An arginine flanked by two isoleucines, a lone charge in a greasy stretch of loop, was the most distinctive residue of this site on the glycerol operon regulatory protein from Eubacteriales.

The target sequence: MENSKPSEKKSSHVQSVERALLLIELLAKEDSEMTLTEIATRLNWPKSTVYGLISTLRDYRYVDQSEETGCYRLGIRFFELGNQIGHSWDIRSIAKPFMQKLNNQLGDMIQLATEDQGEVLYLDKIDSNHLIRIVSEIGRRLPMHCSGLGKSILAYLPAGKVKQIMRQHGMHSFTERTITTLPALLKELEQIRSQGYAVDDQEVMMGLRCVAAPIFDSRGQVKYAVSVSGLCSQMNGERMERVIVLVKETADSISSAMGYRKPQQN

The starting binder, a nanobody: EVQLVESGGGLVQAGGSLRLSCAASGFTFSDRPMGWYRQAPGKQRVVVASILSFGSTIYPDSVKGRFTISRDNAKNTVYLQMNSLKPEDTAVYYCAKGLVLPGQNGHWGQGTQVTVSS

Predicted starting complex, target first:
Amino acid sequence: MENSKPSEKKSSHVQSVERALLLIELLAKEDSEMTLTEIATRLNWPKSTVYGLISTLRDYRYVDQSEETGCYRLGIRFFELGNQIGHSWDIRSIAKPFMQKLNNQLGDMIQLATEDQGEVLYLDKIDSNHLIRIVSEIGRRLPMHCSGLGKSILAYLPAGKVKQIMRQHGMHSFTERTITTLPALLKELEQIRSQGYAVDDQEVMMGLRCVAAPIFDSRGQVKYAVSVSGLCSQMNGERMERVIVLVKETADSISSAMGYRKPQQN
Amino acid sequence: EVQLVESGGGLVQAGGSLRLSCAASGFTFSDRPMGWYRQAPGKQRVVVASILSFGSTIYPDSVKGRFTISRDNAKNTVYLQMNSLKPEDTAVYYCAKGLVLPGQNGHWGQGTQVTVSS
Repeated sequence: MENSKPSEKKSSHVQSVERALLLIELLAKEDSEMTLTEIATRLNWPKSTVYGLISTLRDYRYVDQSEETGCYRLGIRFFELGNQIGHSWDIRSIAKPFMQKLNNQLGDMIQLATEDQGEVLYLDKIDSNHLIRIVSEIGRRLPMHCSGLGKSILAYLPAGKVKQIMRQHGMHSFTERTITTLPALLKELEQIRSQGYAVDDQEVMMGLRCVAAPIFDSRGQVKYAVSVSGLCSQMNGERMERVIVLVKETADSISSAMGYRKPQQN
Repeated sequence: EVQLVESGGGLVQAGGSLRLSCAASGFTFSDRPMGWYRQAPGKQRVVVASILSFGSTIYPDSVKGRFTISRDNAKNTVYLQMNSLKPEDTAVYYCAKGLVLPGQNGHWGQGTQVTVSS
């Protein structure tokens, strides 16, 4: 006789849930809409299995089906859920006006990011006005040890946490300039704390330079960073000094809007 | 669909030369920067040459003066001329659309093996 398991059991996957998630992930990766047959082929599942799962997902609007073609795509419910998550706090809404002002002043790509699971997670960006396009996608991840955004956040984490992240993810080399040892990273993080900004000098990609600064929340913790990215031919000399000043001022403005108050009294 | 097909790899003695080719389709080739990357065994993929849409080139110091990236927009093809090859250049070489950041899903070719014997 089936005895219902408590809902708190966490050691095994529920197969139907896992399959629904895999189906969602397939649709998320595809540039175009897919037919039922295409989905079944790509997942190597019977059409009847796909139909059952996708019909449920469609009923809850996680999947949409074109009336014209009959093809399936991710539904509007994901957009709604994304907005609902943003309503409790929305660093993107707070930061966007300041990021736009910075892009108007500099023309370079501006990025906003957080740390998640030991990686930089892009939250928002404003594209460069220049002819050159750097591939940067919202929702994508970047290593923390070599990126300006990552180093800006790491500089304000306890050393034990920094060590844990580096052990978990490694300090892989991406260019001949990438910082690849923990002692070198910790030394650079001390400099970042002292000066209030981080530089990625071709550590991620040769020819690319980034300046980033930490964003403090109302409790004085750093969970976000903002950066300016551009070509080394444009990010040098007096312009580099101007970029540093403006990025720091932008980060300070965002921090103030987040409720941060700098310590200044006895 | 973006497709990138590398060719021209092989075995070569130190000091020798190879010319890699990458045939591109599925996008407006002339509007995009292109790049060559390499991945040695057990290492991460790293950039070795980039060429911007207007022709400017970028190289790391380790290959500057030995490697030359070029493009032929009429043929939708990007090339990597590799001279004075060293055993340290042994890797799988990949062509990429755009200036791809680590951790980003770039558009990559299948790669071509370059092996430099001492």

Nothing was measured at the bench; all structures and outcomes were computed. Numbering ran sequentially along each chain, not by an antibody scheme, and every mutation was in the binder.

The first variant paired I58S in CDR2 with L101I in CDR3. I58 had rested on the target's M206 and G207, and L101 on its I134. The pair was predicted to diminish binding sharply relative to the start. No reliable pose emerged, and the two effects could not be separated.

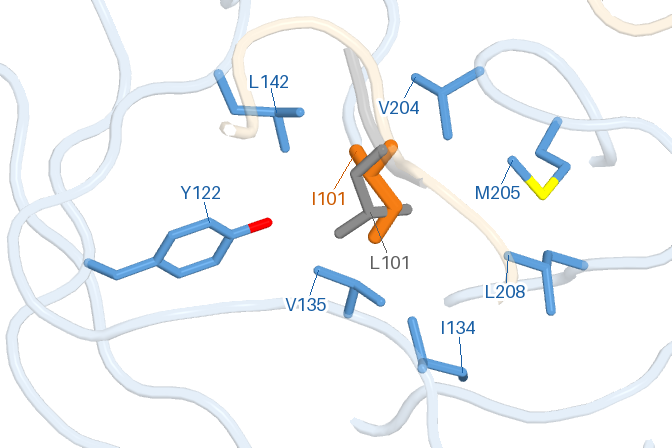
L101I, with the old side chain gray, the new one orange, and target residues including I134, V135 and M205 blue. Here and below, any dashes link polar atoms that lie close in one sampled model; the text follows the consensus of the predictions, so the two can differ.

L99V shortened a CDR3 leucine that lay against target M205 and shared a backbone hydrogen bond with target V135. It was far inferior by the score. The binder could not be placed with confidence; valine perhaps lacked the reach to cover the methionine.

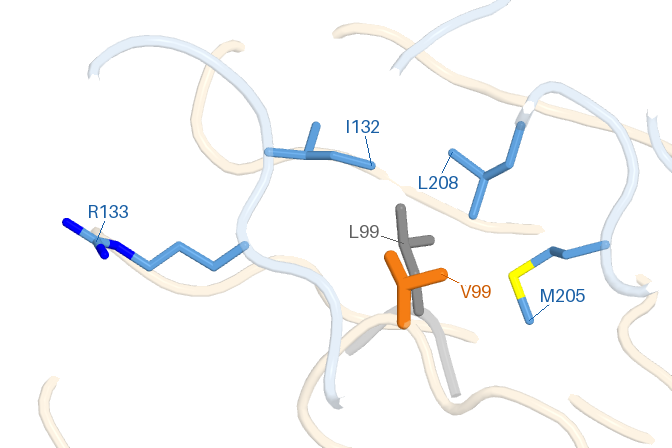
L99V beside target I132, R133, M205 and L208.

Q104S and N105P came together in CDR3. Q104 had touched target Y122 and S136 and hydrogen-bonded to the backbone of E137, while N105 leaned on target R140. The combination was predicted to destabilize the complex. The pose was uncertain, and either the shorter serine or the rigid proline could have been responsible.

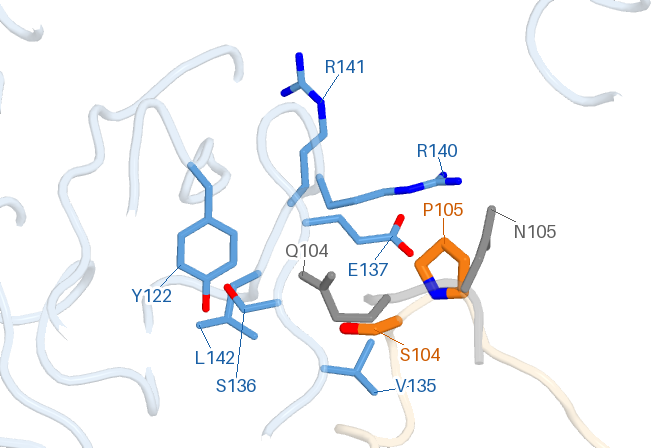
Q104S and N105P laid onto the earlier pose, near target Y122, E137 and R140.

Q104K put a positive charge in place of that glutamine, beside target Y122, S136 and E137. Predicted binding diminished greatly, with no dependable pose. Lysine may have been repelled by target R140 and R141, and could not fully mimic an amide's hydrogen bonding.

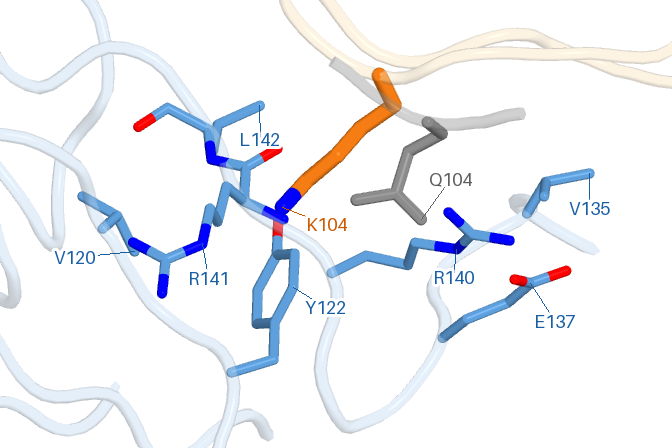
Q104K laid onto the earlier pose, near target Y122, R140 and R141.

Q104G removed the same side chain from its place against target Y122 and S136. This variant was inferior by the score, and its placement was unresolved. The glutamine's contacts were probably useful, although having no side chain cost less than having lysine.

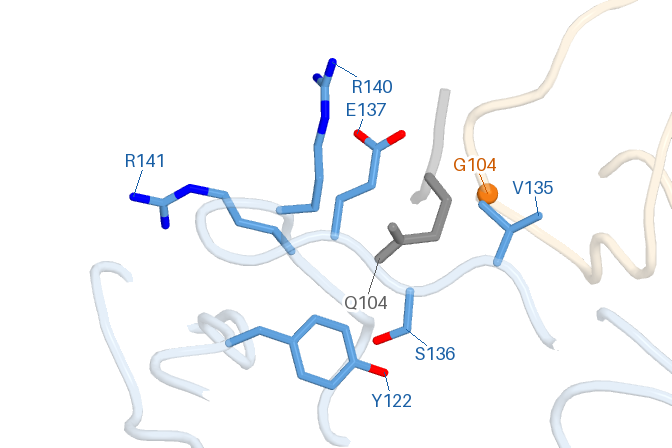
Q104G laid onto the earlier pose, near target Y122, S136 and E137.

N105R replaced the asparagine lying against target R140. It was predicted to boost binding and became the current lead. The backbone of R105 hydrogen-bonded to target E137; elsewhere, binder L52 met target L231 and binder V47 left target M205. A positive side chain may have suited the acidic E137, though the benefit could also have come from the wider repacking.

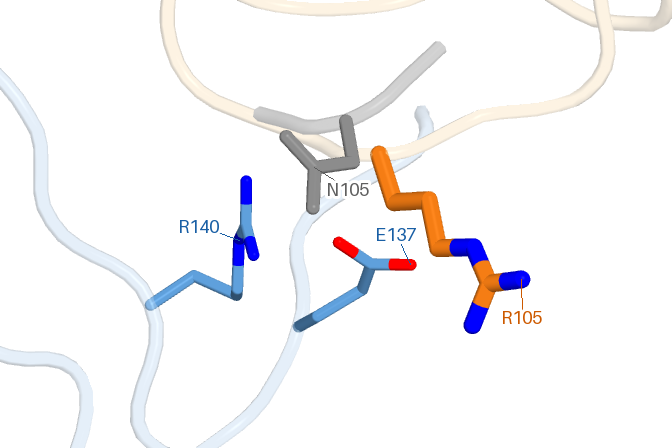
N105R with target E137 and R140.

On that background, V100P changed a CDR3 valine that sat against target V135. The mutation was predicted to destabilize the complex severely, and gave no trustworthy pose. Its neighbors L99 and L101 both paired with the target's backbone in the current lead, so proline plausibly distorted this strand-like segment.

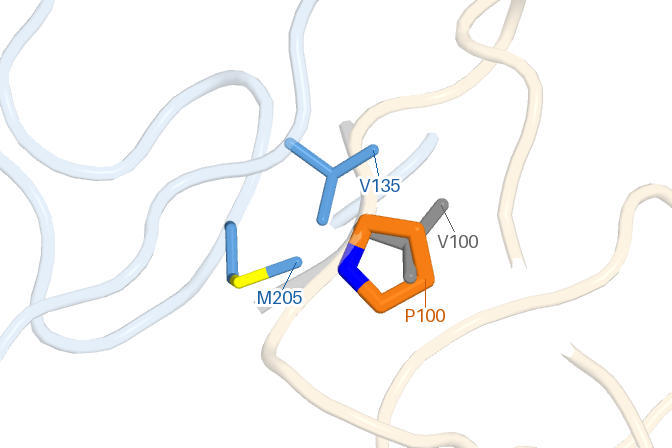
V100P laid onto the earlier pose, with target V135 and M205.

L101I was next made alone, at a leucine that covered target I134 and bonded backbone to backbone with V135. By the score it was far inferior to the current lead. No convincing pose remained. Since the two residues are isomers, shape was the likely cause: isoleucine branches right beside the main chain.

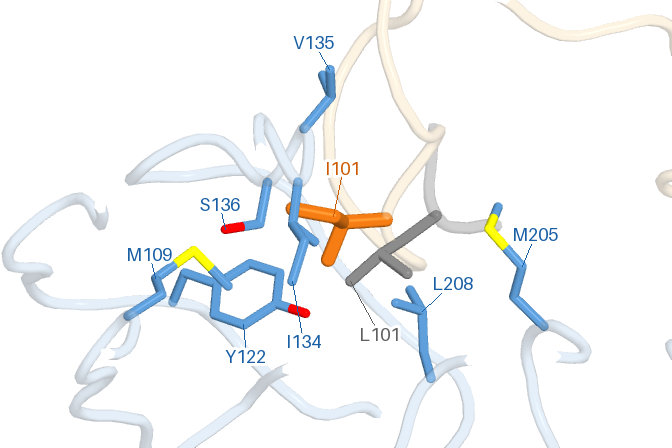
L101I laid onto the earlier pose, near target I134, V135 and L208.

L99I made the same swap at a leucine that by then paired with the backbone of target R133 and V135 and contacted I134, M205 and L208. Binding was predicted to diminish steeply, and the docking was unreliable. Together with L99V, this suggested that the position tolerated beta branching poorly.

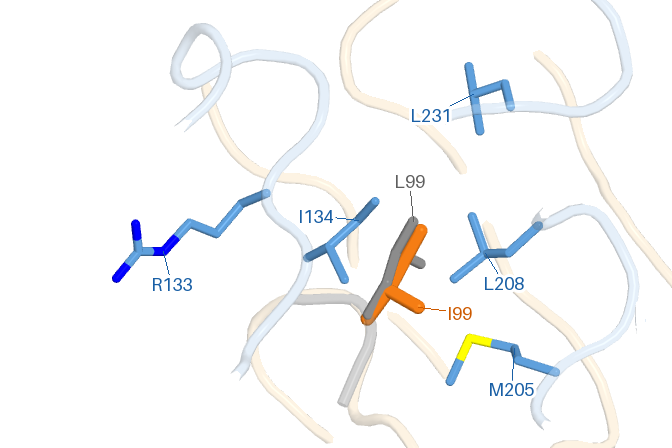
L99I laid onto the earlier pose, near target R133, I134, M205 and L208.

G98F added an aromatic ring to a CDR3 glycine that only grazed target R133 and V135. The variant came out far inferior by the score, without a settled pose. There may have been no room for the ring.

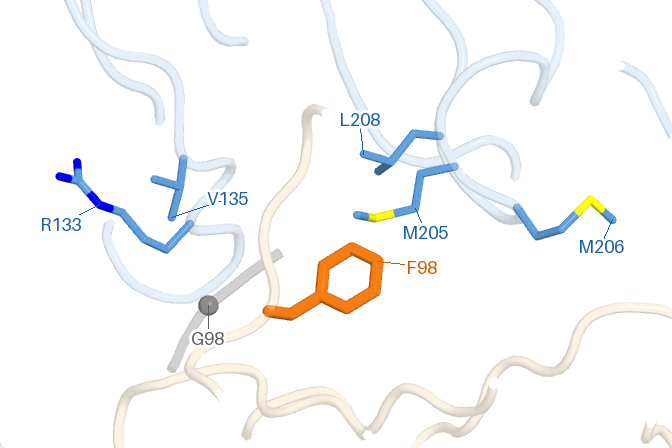
G98F laid onto the earlier pose, near target R133, V135 and M205.

G98L tried an aliphatic side chain at that glycine, on the fringe of target R133 and V135. It too was predicted to destabilize the complex greatly, leaving the pose undefined. Both results fitted a need for either glycine's small size or its backbone freedom.

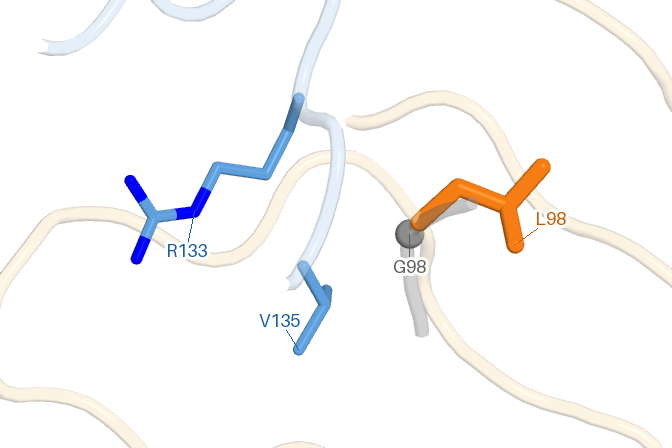
G98L laid onto the earlier pose, with target R133 and V135.

G98L was then combined with G103Y, at a CDR3 glycine whose backbone hydrogen-bonded to target R140. Predicted binding was again much diminished, with no credible pose. Because G98L alone had been so costly, this said little about the tyrosine.

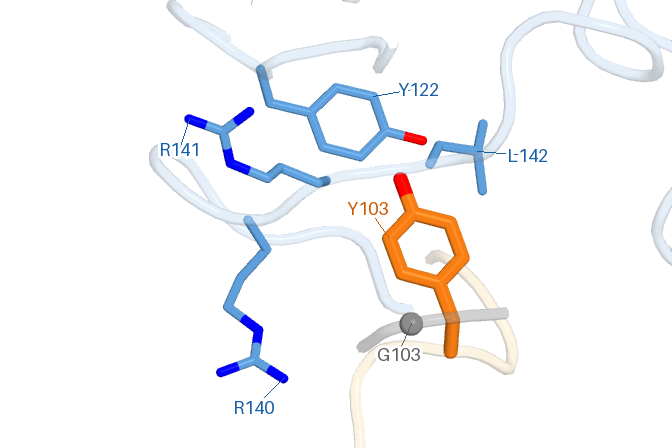
G103Y laid onto the earlier pose, with target Y122, R140, R141 and L142.

F54D exchanged a CDR2 phenylalanine resting on target L131 for a small acid. The variant was superior by the score and took over as the current lead. D54 had no persistent partner on the target, so contacts did not explain the gain. A more favorable charge in the region of target R133 was one possibility.

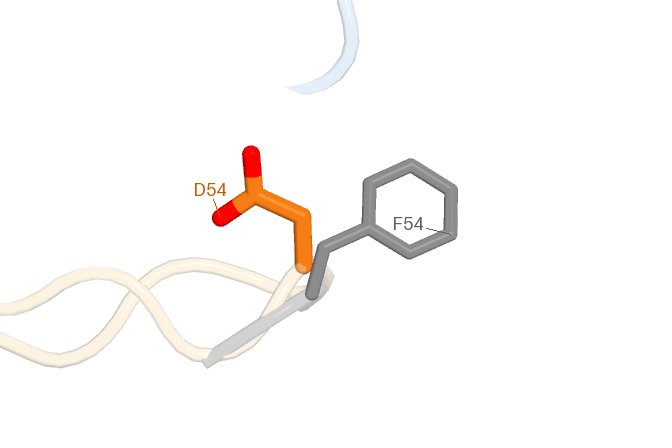
F54D with the old binder laid onto the new pose and no target residue near enough to draw.

P33D in CDR1 arrived with G103N. P33 had pressed on target R133, while the backbone of G103 bonded to target R140. Together they were predicted to stabilize the complex, and both were carried forward. D33 kept the packing and added a salt bridge to R133, whereas N103 merely brushed target R140 through P143. Binder R32 no longer held its positive charge near R133, and binder L99 traded target I134 for R133 and L208. The salt bridge seemed the likelier explanation, but neither mutation was tested alone.

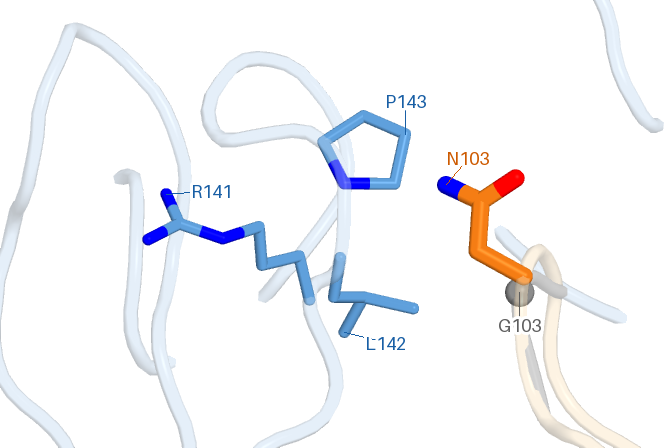
G103N with target R141, L142 and P143.

I58L moved the branch point of the side chain covering target M206 and G207. It proved inferior to the current lead by the score. L58 retained G207 but lost M206, suggesting that isoleucine's shape fitted the methionine better.

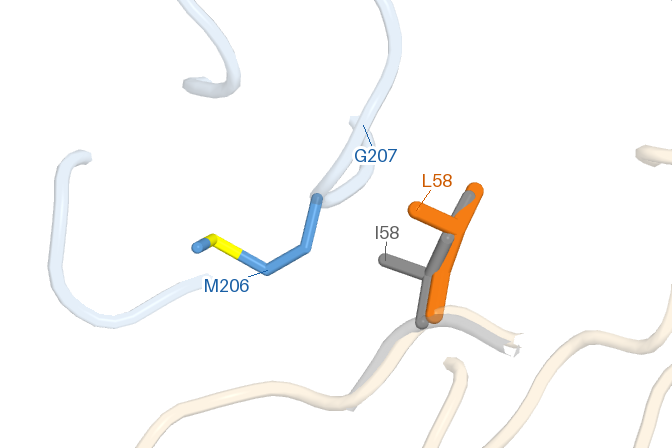
I58L with target M206 and G207.

S53R enlarged a CDR2 serine that scarcely reached target L131 and R133. The mutation was predicted to diminish binding. R53 settled against L131, but binder D33 exchanged its salt bridge and packing with R133 for a hydrogen bond to that residue's backbone. Binder L99 also lost its packing on R133, and binder R32 again sat close to it. The added positive charge probably upset the pairing around this target arginine.

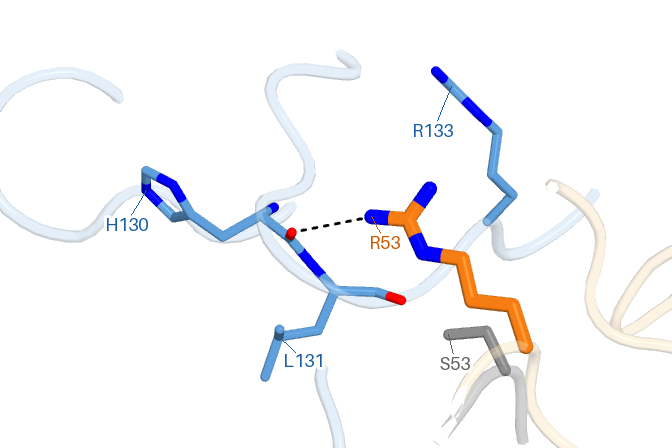
S53R with target H130, L131 and R133.

D33A and I58S altered both the aspartate bridged to target R133 and the isoleucine over target M206 and G207. The pair was predicted to destabilize the complex strongly. A33 only skimmed target I132, and S58 hydrogen-bonded to the backbone of M206. Binder Q104 gained target Y122, but binder V46 lost target F174, and binder R105 lost a salt bridge it had by then formed with target D31. The new contacts apparently could not repay the lost charge pairing and hydrophobic cover, though each mutation's share was unknown.

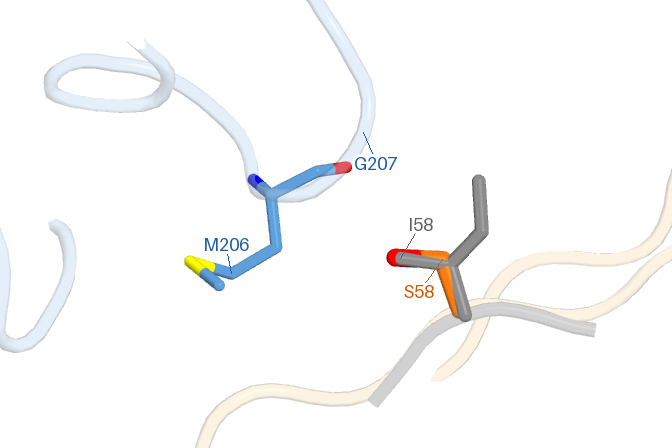
I58S with target M206 and G207.

The best design overall carried P33D, F54D, G103N and N105R. It was far superior to the start by the score, and its interface was predicted with confidence.

Its sequence: EVQLVESGGGLVQAGGSLRLSCAASGFTFSDRDMGWYRQAPGKQRVVVASILSDGSTIYPDSVKGRFTISRDNAKNTVYLQMNSLKPEDTAVYYCAKGLVLPNQRGHWGQGTQVTVSS

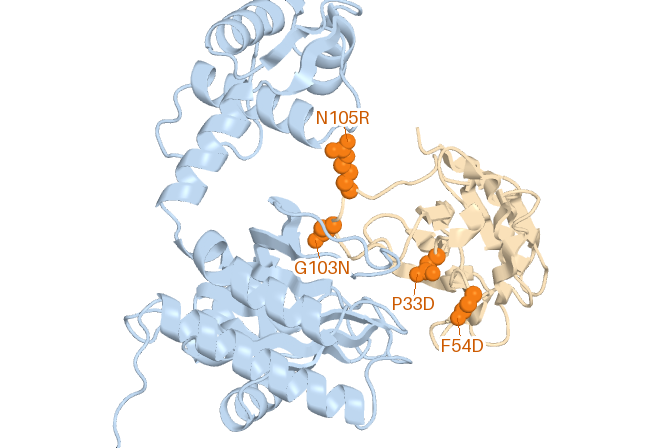
The whole final complex, with the target pale blue, the binder pale orange, and side chains that differ from the start as orange spheres.

The predictions favored a binder whose CDR3 ran backbone to backbone along target R133 to V135, with glycine at 98, leucines at 99 and 101, and valine between them. Binder P102, never varied, covered target L142, F174 and V204. Glutamine was preferred at 104, where it bonded to the target's backbone, and arginine at 105, near target D31 and E137.

Outside CDR3, the predictions favored isoleucine at 58 against target M206, aspartate over phenylalanine at 54, and probably an acid at 33 facing target R133. Untested framework contacts completed the interface: binder Y37 on target M205, Q44 and V46 on target F174, and D61 and S62 at target E176. The changes to avoid, as modelled, were beta branching at 99 or 101, bulk at 98, proline at 100, lysine or glycine at 104, leucine at 58 and arginine at 53.